Variants of a minibinder against a TFIIB-type domain-containing protein

The target is a TFIIB-type domain-containing protein from Eubacteriales.

Target sequence: MIEFADCQDIRKMAVIEEMDCPRCGAKDGIEVFERDSLTVGESICDQCGYTIPEGVPLQLYLEQIKQGDKETGR

Starting binder sequence: SRYMREEILILKRLLYQLKRLVWKVIKSGRDSPEIQAIKMNIKIYRNMLKRAESSEEVEELRIKVRRLIELFERVAN

Predicted structure:
Amino acid sequence: MIEFADCQDIRKMAVIEEMDCPRCGAKDGIEVFERDSLTVGESICDQCGYTIPEGVPLQLYLEQIKQGDKETGR
Amino acid sequence: SRYMREEILILKRLLYQLKRLVWKVIKSGRDSPEIQAIKMNIKIYRNMLKRAESSEEVEELRIKVRRLIELFERVAN
């Protein structure tokens, strides 16, 4: 059984993007669904299973993990 | 057609959901050759959905996706 509370939002013109995995670099390894600039459901890398959480602003999330890498040693 | 576009979106969603379940199994240490084959077929069928141009192609993919889900349910049990 497969259920997903926001499946109707995909039909309502949710934007589908493919992106490279920020963890392992897999090309187009993550299929991301967005509505109103927030992710719809979890987005998982095909290769390594890295997971982008649901309900986050994708661009800000990606910027934060990039800046977090720079700040981790501080 | 409108129904074809809608069915493509439904199938993409099903494959996305199946991918989540497959990775839950893999991360729990219950990986197997069958689970890896399902993982590979998810990617193959997703790519085929991108290229589908006819209702007949979409219906064939619907059957493939259903069978893939049924296989997962048997293997992950």

Every structure and every change in binding described here is a prediction, and none has been measured.

The first variant makes L14Q in the starting design, which serves as the parent. Binder Leu14, in helix 1, has no stable contact with the target. Predicted binding stays about the same. Gln14 lies against target Phe4 and hydrogen-bonds to the Ala5 backbone, but these contacts bring no evident gain, and the parent is kept.

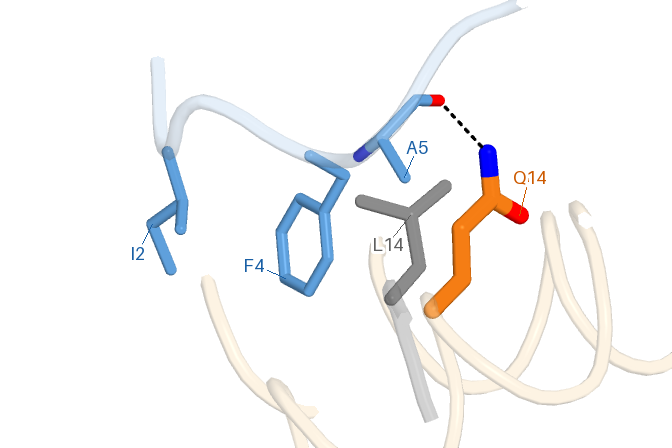
L14Q near target Ile2, Phe4 and Ala5, with the old side chain in gray, the new one in orange and target residues in blue. The close-ups each come from a single predicted structure, whose polar contacts are dashed; a bond that most other predictions lack is treated as absent in the text.

K12R+R20I changes two helix 1 residues: Lys12 grazes target Ile16, while Arg20 forms a salt bridge with target Glu42 and rests on Ile44. The pair is predicted to strengthen binding and becomes the parent. Arg12 lies against target Ile16 and bridges to both Glu18 and Glu31. Ile20 gives up the salt bridge but touches target Glu42 and Ile44, and binder Glu73 picks up target Ile2. The broad guanidinium group plausibly suits the two carboxylates, though neither mutation is tested alone.

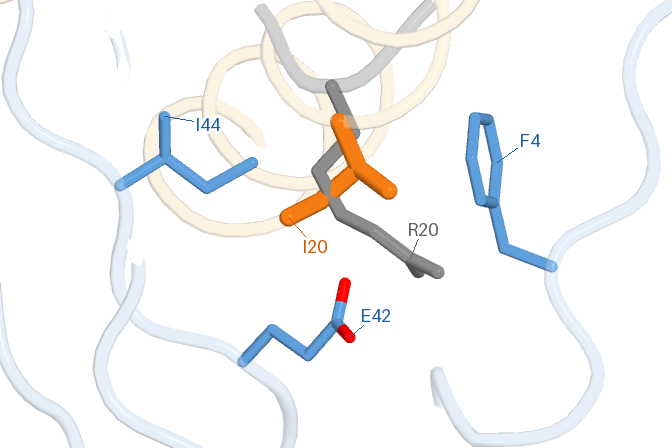
R20I beside target Phe4, Glu42 and Ile44.

E6K reverses the charge of Glu6, a helix 1 residue in marginal contact with target Arg11. The change is computed to be neutral and is not kept. Lys6 finds no lasting partner, suggesting that the original pairing of charges contributes little.

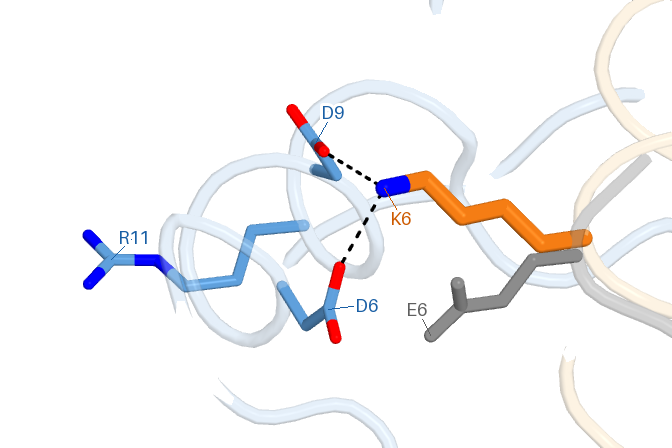
E6K with target Asp6, Asp9 and Arg11.

In Q17F, an aromatic ring replaces the helix 1 glutamine that sits against target Phe4. Predicted binding hardly moves, so the parent stands. Phe17 leaves target Phe4 and only brushes Arg11. Elsewhere, binder Lys43 gains contact with target Asp46, while binder Glu73 loses target Ile2.

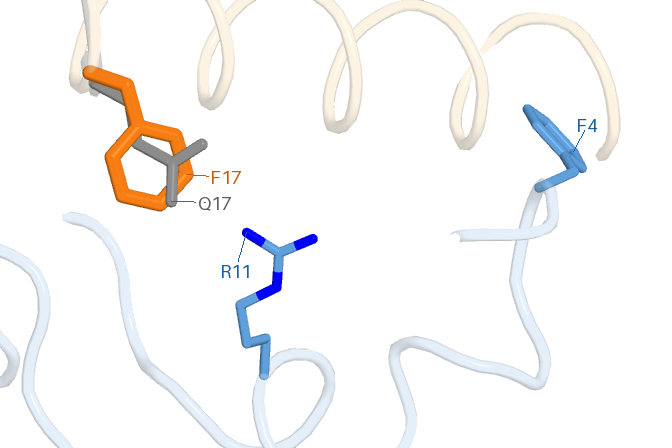
Q17F with target Phe4 and Arg11.

I63E places a charge in helix 3, where Ile63 has no regular target contact. The computed effect on binding is negligible, and Ile63 is retained. Glu63 also stays clear of the target, which probably explains the indifference.

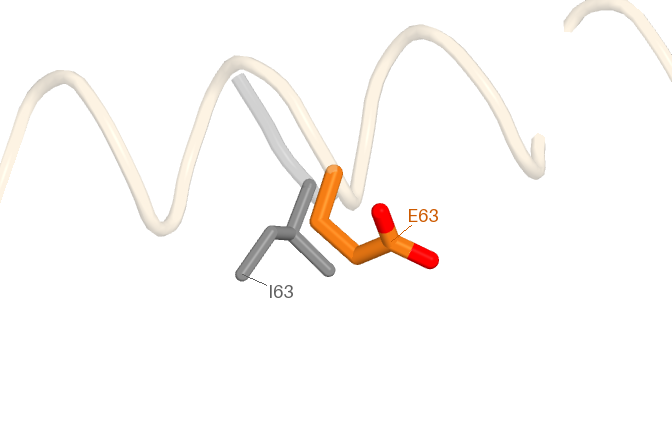
I63E, with no target residue close enough to draw.

Q17N+I69F alters Gln17 in helix 1, which touches target Phe4, and Ile69 in helix 3, which touches target Ile2. The variant is predicted to bind about as well as the parent, which is kept. Neither new side chain holds a contact, and binder Glu73 also lets go of target Ile2. These contacts with the target's N-terminus therefore seem dispensable in this parent.

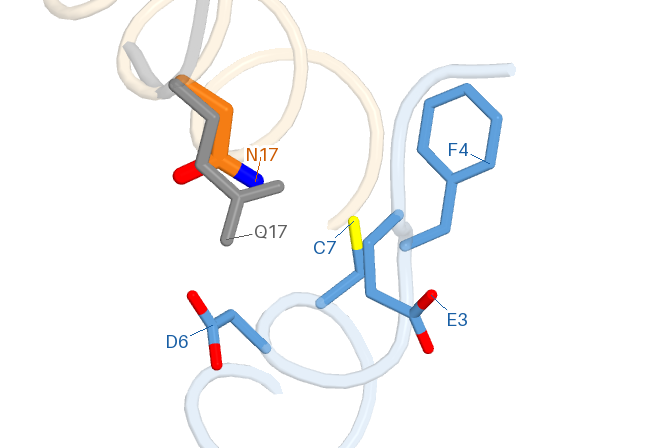
Q17N near target Glu3, Phe4, Asp6 and Cys7.

Next comes I20N+L21K+W23T, all in helix 1. Ile20 contacts target Glu42 and Ile44, Leu21 contacts target Ile2, and Trp23 covers target Ile44, Gln47, Cys48 and Gly49. The combination is predicted to weaken binding greatly and is dropped. No reliable bound arrangement emerges, so new contacts cannot be assigned. Trading three hydrophobic side chains for polar ones is a likely cause, but their shares cannot be separated.

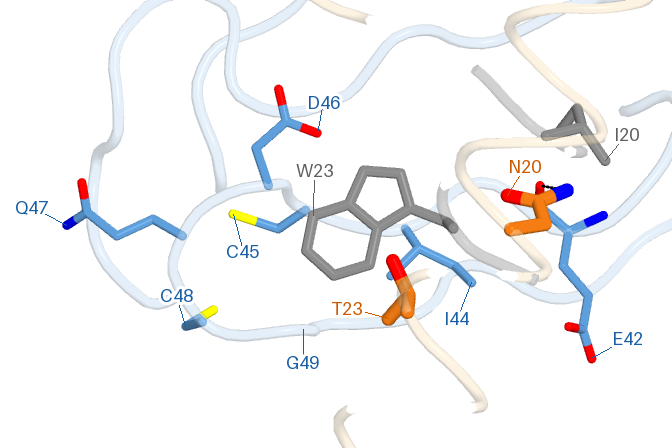
W23T and I20N with target Glu42 and the stretch from Ile44 to Gly49.

K39L+R46K lies in helix 2. Lys39 skims target Asp46 and Gln47, while Arg46 leans on target Glu31 and forms a salt bridge with target Asp46. This pair is computed to be highly unfavorable, leaving the parent in place. The modelled complex is too uncertain to read contacts from. Lysine preserves the charge at position 46, so arginine's reach and shape may matter, or the lost charge at position 39 may be responsible.

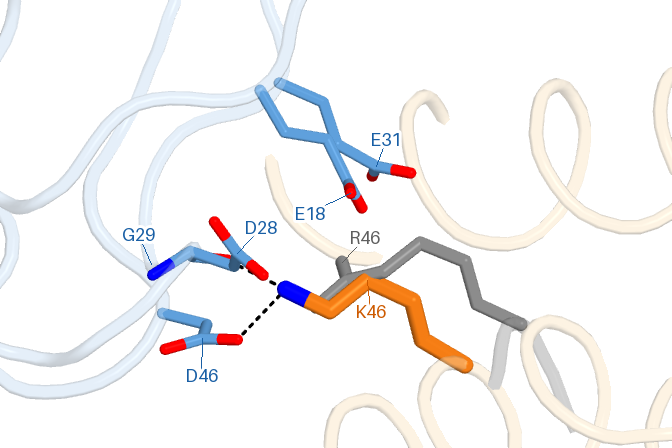
R46K among target Glu18, Asp28, Gly29, Glu31 and Asp46.

L14I+E73F replaces Leu14 in helix 1, which in this parent meets target Phe4, and Glu73 in helix 3, which touches target Met1 and Ile2 and hydrogen-bonds to the Ile2 backbone. No real change in binding is predicted, and neither mutation is kept. Both new residues are out of steady contact, again suggesting that little depends on this edge of the interface.

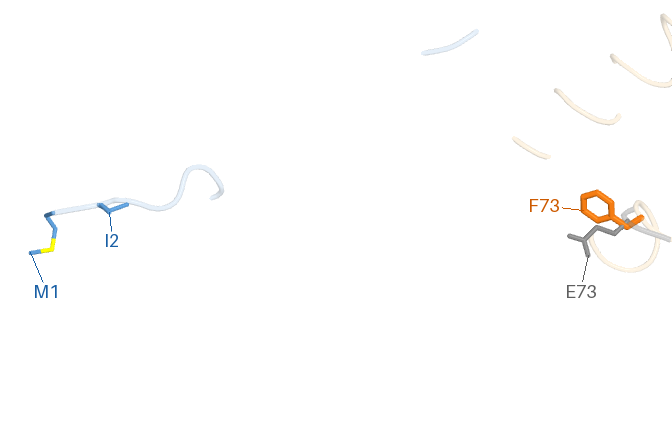
E73F beside target Met1 and Ile2.

I10Y+Y16R+I69M spans helices 1 and 3. Binder Ile10 touches target Ile10, and binder Ile69 touches target Ile2. Tyr16 lies against target Phe33 and Glu42, with a hydrogen bond to the Glu42 backbone. The set is computed to be about neutral, and the parent remains. Tyr10 and Met69 make no persistent contact, but Arg16 keeps target Phe33 and hydrogen-bonds to Ser43 and the backbones of Val40 and Glu42. A long side chain with a flat end can apparently stand in for the ring.

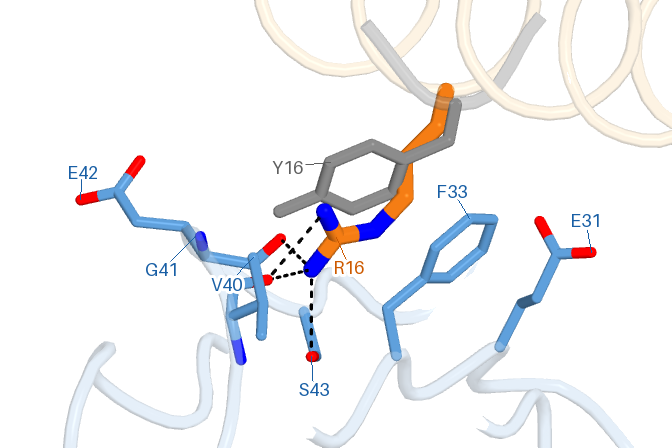
Y16R with target Glu31, Phe33 and Val40 through Ser43.

L9Y changes a single helix 1 residue, Leu9, which contacts target Ile10 and Ile16. It is predicted to strengthen binding greatly, and this variant becomes the parent. Tyr9 spreads over target Met13, Ala14, Ile16 and Phe33 and hydrogen-bonds to the Ala14 backbone. Binder Arg13 also gains target Phe33, while binder Glu73 loses target Ile2. Tyrosine probably fits because its ring covers a hydrophobic patch while its hydroxyl can pair with exposed loop backbone.

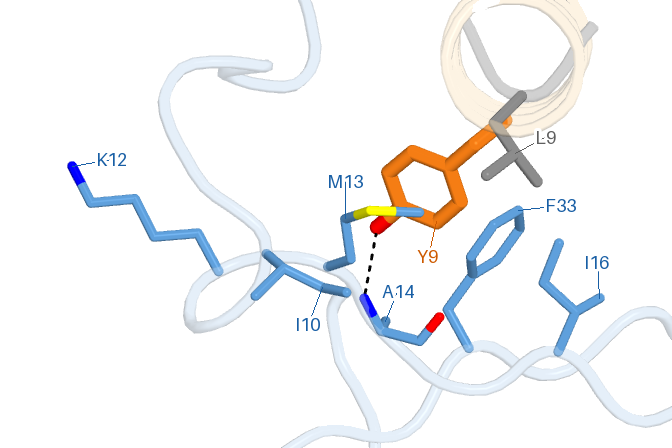
L9Y among target Ile10, Lys12, Met13, Ala14, Ile16 and Phe33.

I20V+K43R shortens Ile20, which rests on target Ile44, and replaces Lys43 in helix 2, which only just reaches target Asp46. Predicted binding is level with the parent, so the pair is not carried forward. Val20 still meets target Ile44, and binder Leu21 gains target Ile2. Arg43 forms a salt bridge with target Asp46 and a hydrogen bond to the backbone of target Lys27. The contacts do not explain why these additions bring no benefit.

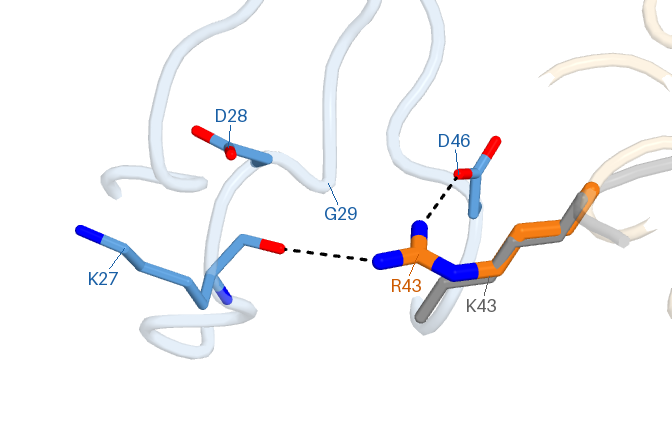
K43R near target Lys27, Asp28, Gly29 and Asp46.

Y9M+K39R+R46K takes Tyr9 from its patch on target Met13, Ala14, Ile16 and Phe33. In helix 2 it changes Lys39, at the fringe of target Asp46 and Gln47, and Arg46, which engages target Glu31 and Asp46. A large weakening of binding is predicted, and the variant is dropped. Met9 retains only target Ile16. Arg39 hydrogen-bonds to the target Asp46 backbone, and Lys46 pairs with target Glu18, bonds to the Asp28 backbone and touches Glu31. Binder Lys19 moves its salt bridge from target Asp46 to Glu31 and leaves Ile44. Given the L9Y result, losing tyrosine probably accounts for part of the cost.

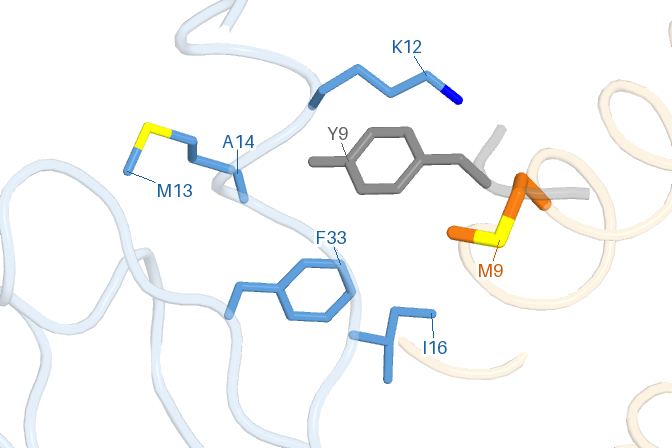
Y9M with target Lys12, Met13, Ala14, Ile16 and Phe33.

L14R+R46A+E73I makes one mutation in each helix. Leu14 has no steady partner in this parent, Arg46 contacts target Glu31 and Asp46, and Glu73 grazes target Met1. The combination is computed to be unfavorable and is not kept. Ala46 and Ile73 hold no contacts, and binder Lys19 comes off target Ile44. Arg14 meets target Phe4 and Ala5, and binder Ile10 and Gln17 add contacts nearby. These N-terminal gains seem not to make up for the loss at the acidic patch.

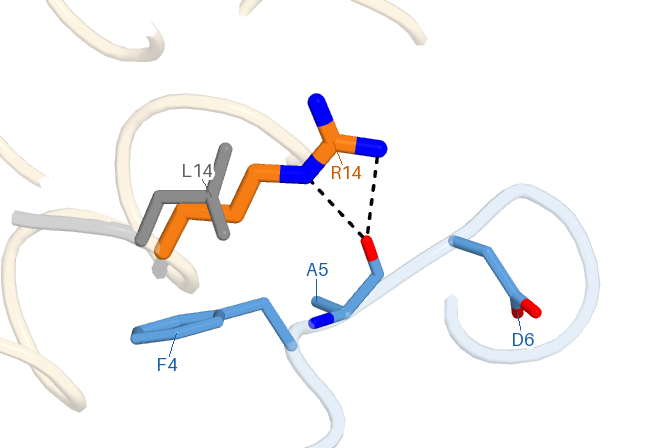
L14R beside target Phe4, Ala5 and Asp6.

I20R+W23I changes two helix 1 residues that share target Ile44, with Trp23 also covering target Gln47, Cys48 and Gly49. The pair is predicted to weaken binding sharply, so the parent stays. Arg20 keeps target Ile44 and bridges to Glu42, while Ile23 reaches only target Ile44 and Asp46. Binder Lys27 loses its hydrogen bond to target Thr51, and binder Arg46 leaves target Glu31. Isoleucine is probably too small to replace the indole, although Arg20 may share the blame.

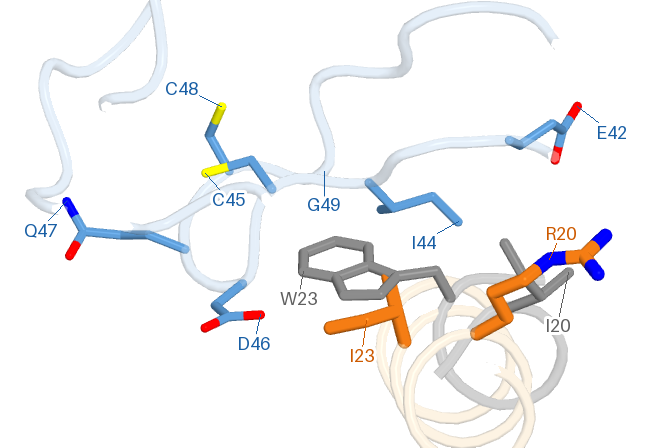
W23I and I20R with target Glu42 and Ile44 through Gly49.

Y16F+I20H+E60M removes the hydroxyl from Tyr16, which touches target Phe33, Gly41 and Glu42 and bonds to the Glu42 backbone. It also replaces Ile20, on target Ile44, and Glu60, a helix 3 residue without target contact. The computed result is essentially unchanged binding, and the parent is retained. Phe16 lies along target Phe33 and Val40 through Ser43, His20 keeps target Ile44 and hydrogen-bonds to Glu42, and Met60 stays out of contact. The tyrosine's hydrogen bond appears replaceable.

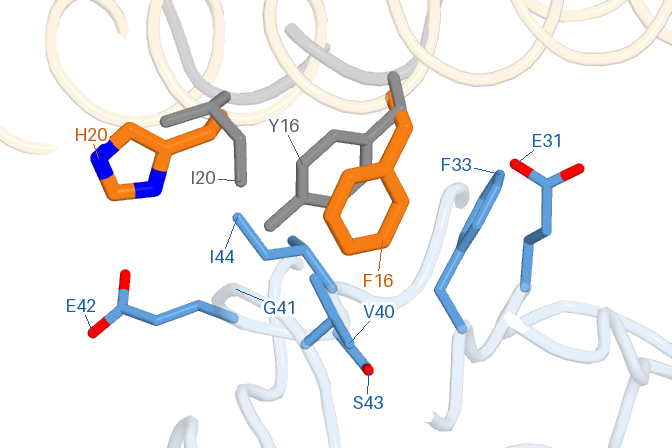
Y16F and I20H with target Glu31, Phe33 and Val40 through Ile44.

W23E changes only Trp23, which lies across target Ile44, Gln47, Cys48 and Gly49. The mutation is computed to be strongly unfavorable and is dropped. Glu23 has no lasting contact, and binder Lys27, one helical turn away, loses its hold on target Gly49 and Thr51. The indole likely both buries this surface and positions the end of helix 1. A carboxylate would do neither well, and may be repelled by target Asp46.

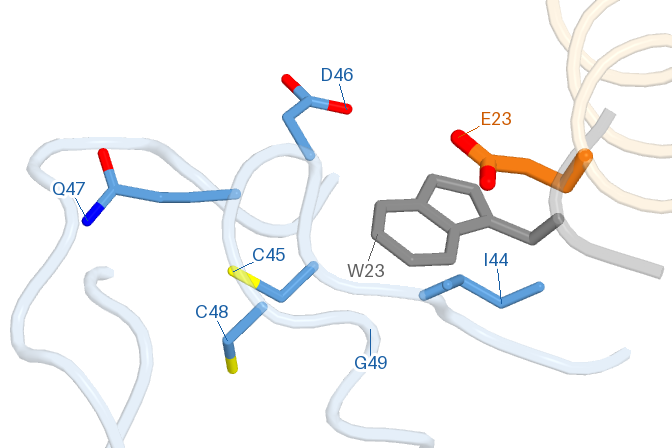
W23E beside the target stretch from Ile44 to Gly49.

Y16F+A37M+K43V again alters Tyr16, on target Phe33, Gly41 and Glu42. In helix 2, Ala37 has no target contact and Lys43 brushes target Asp46. This set is predicted to strengthen binding and becomes the parent. Phe16 contacts target Phe33 and Val40 through Ser43, Val43 sits against target Asp46, and Met37 has no steady partner. Binder Ile10 gains target Gln8, and binder Arg13 and Leu14 gain target Cys7. Closer packing may explain the gain, but no mutation is isolated, and Y16F also appears in a neutral variant.

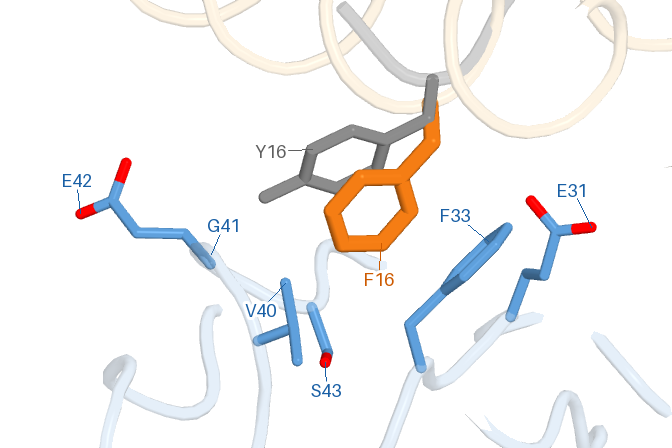
Y16F with target Glu31, Phe33 and Val40 through Ser43.

F16V+L18S+I69G replaces Phe16, on target Phe33 and Val40 through Ser43, along with Leu18 in helix 1 and Ile69 in helix 3, both on target Phe4. The variant is predicted to weaken binding and is not kept. Val16 touches target Glu31 and Phe33 but misses Val40 through Ser43, and Ser18 and Gly69 fall out of contact. Valine may be too short for this site, and serine and glycine could also loosen the binder's helical bundle.

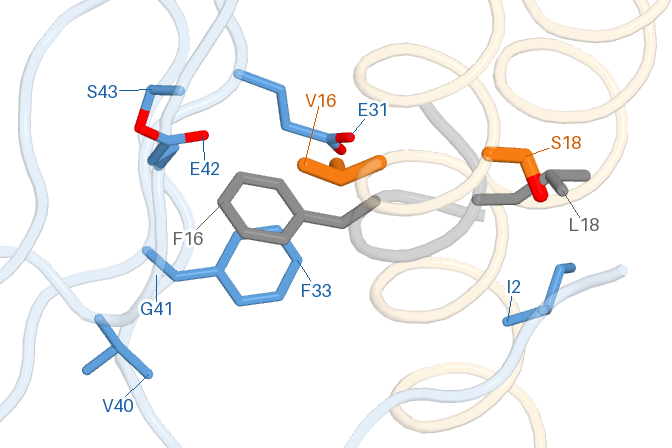
F16V and L18S with target Ile2, Glu31, Phe33 and Val40 through Ser43.

The best design of the series carries L9Y+K12R+Y16F+R20I+A37M+K43V. It is predicted to bind far more strongly than the starting design, and its interface is modelled with confidence.

Final binder sequence: SRYMREEIYILRRLLFQLKILVWKVIKSGRDSPEIQMIKMNIVIYRNMLKRAESSEEVEELRIKVRRLIELFERVAN

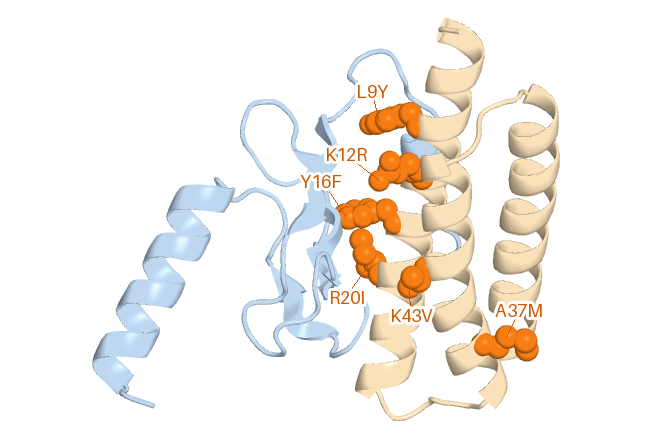
The whole final complex, with the target in pale blue, the binder in pale orange and side chains that differ from the start as orange spheres.

For this target, the predictions favor an interface carried by helix 1 with two aromatic anchors, both supported by single mutations. Binder position 9 wants tyrosine, which covers target Met13, Ala14, Ile16 and Phe33 and bonds to the backbone. Position 23 wants tryptophan across target Ile44 and Gln47 through Gly49, flanked by binder Lys19 and Lys27. Between the anchors, position 16 appears to need a large side chain, with phenylalanine, tyrosine and arginine all accommodated. Position 20 accepts isoleucine, valine or histidine against target Ile44.

The predictions also favor arginines facing the target's acidic residues: binder Arg12 at target Glu18 and Glu31, and binder Arg46 at target Glu31 and Asp46, though this evidence comes from combined mutations. They argue against aliphatic or small polar residues at the anchors, and every variant that replaces Arg46, even with lysine, is computed to be unfavorable. Adding contacts at the target's N-terminus, or an extra salt bridge at the rim, offers little predicted benefit in itself.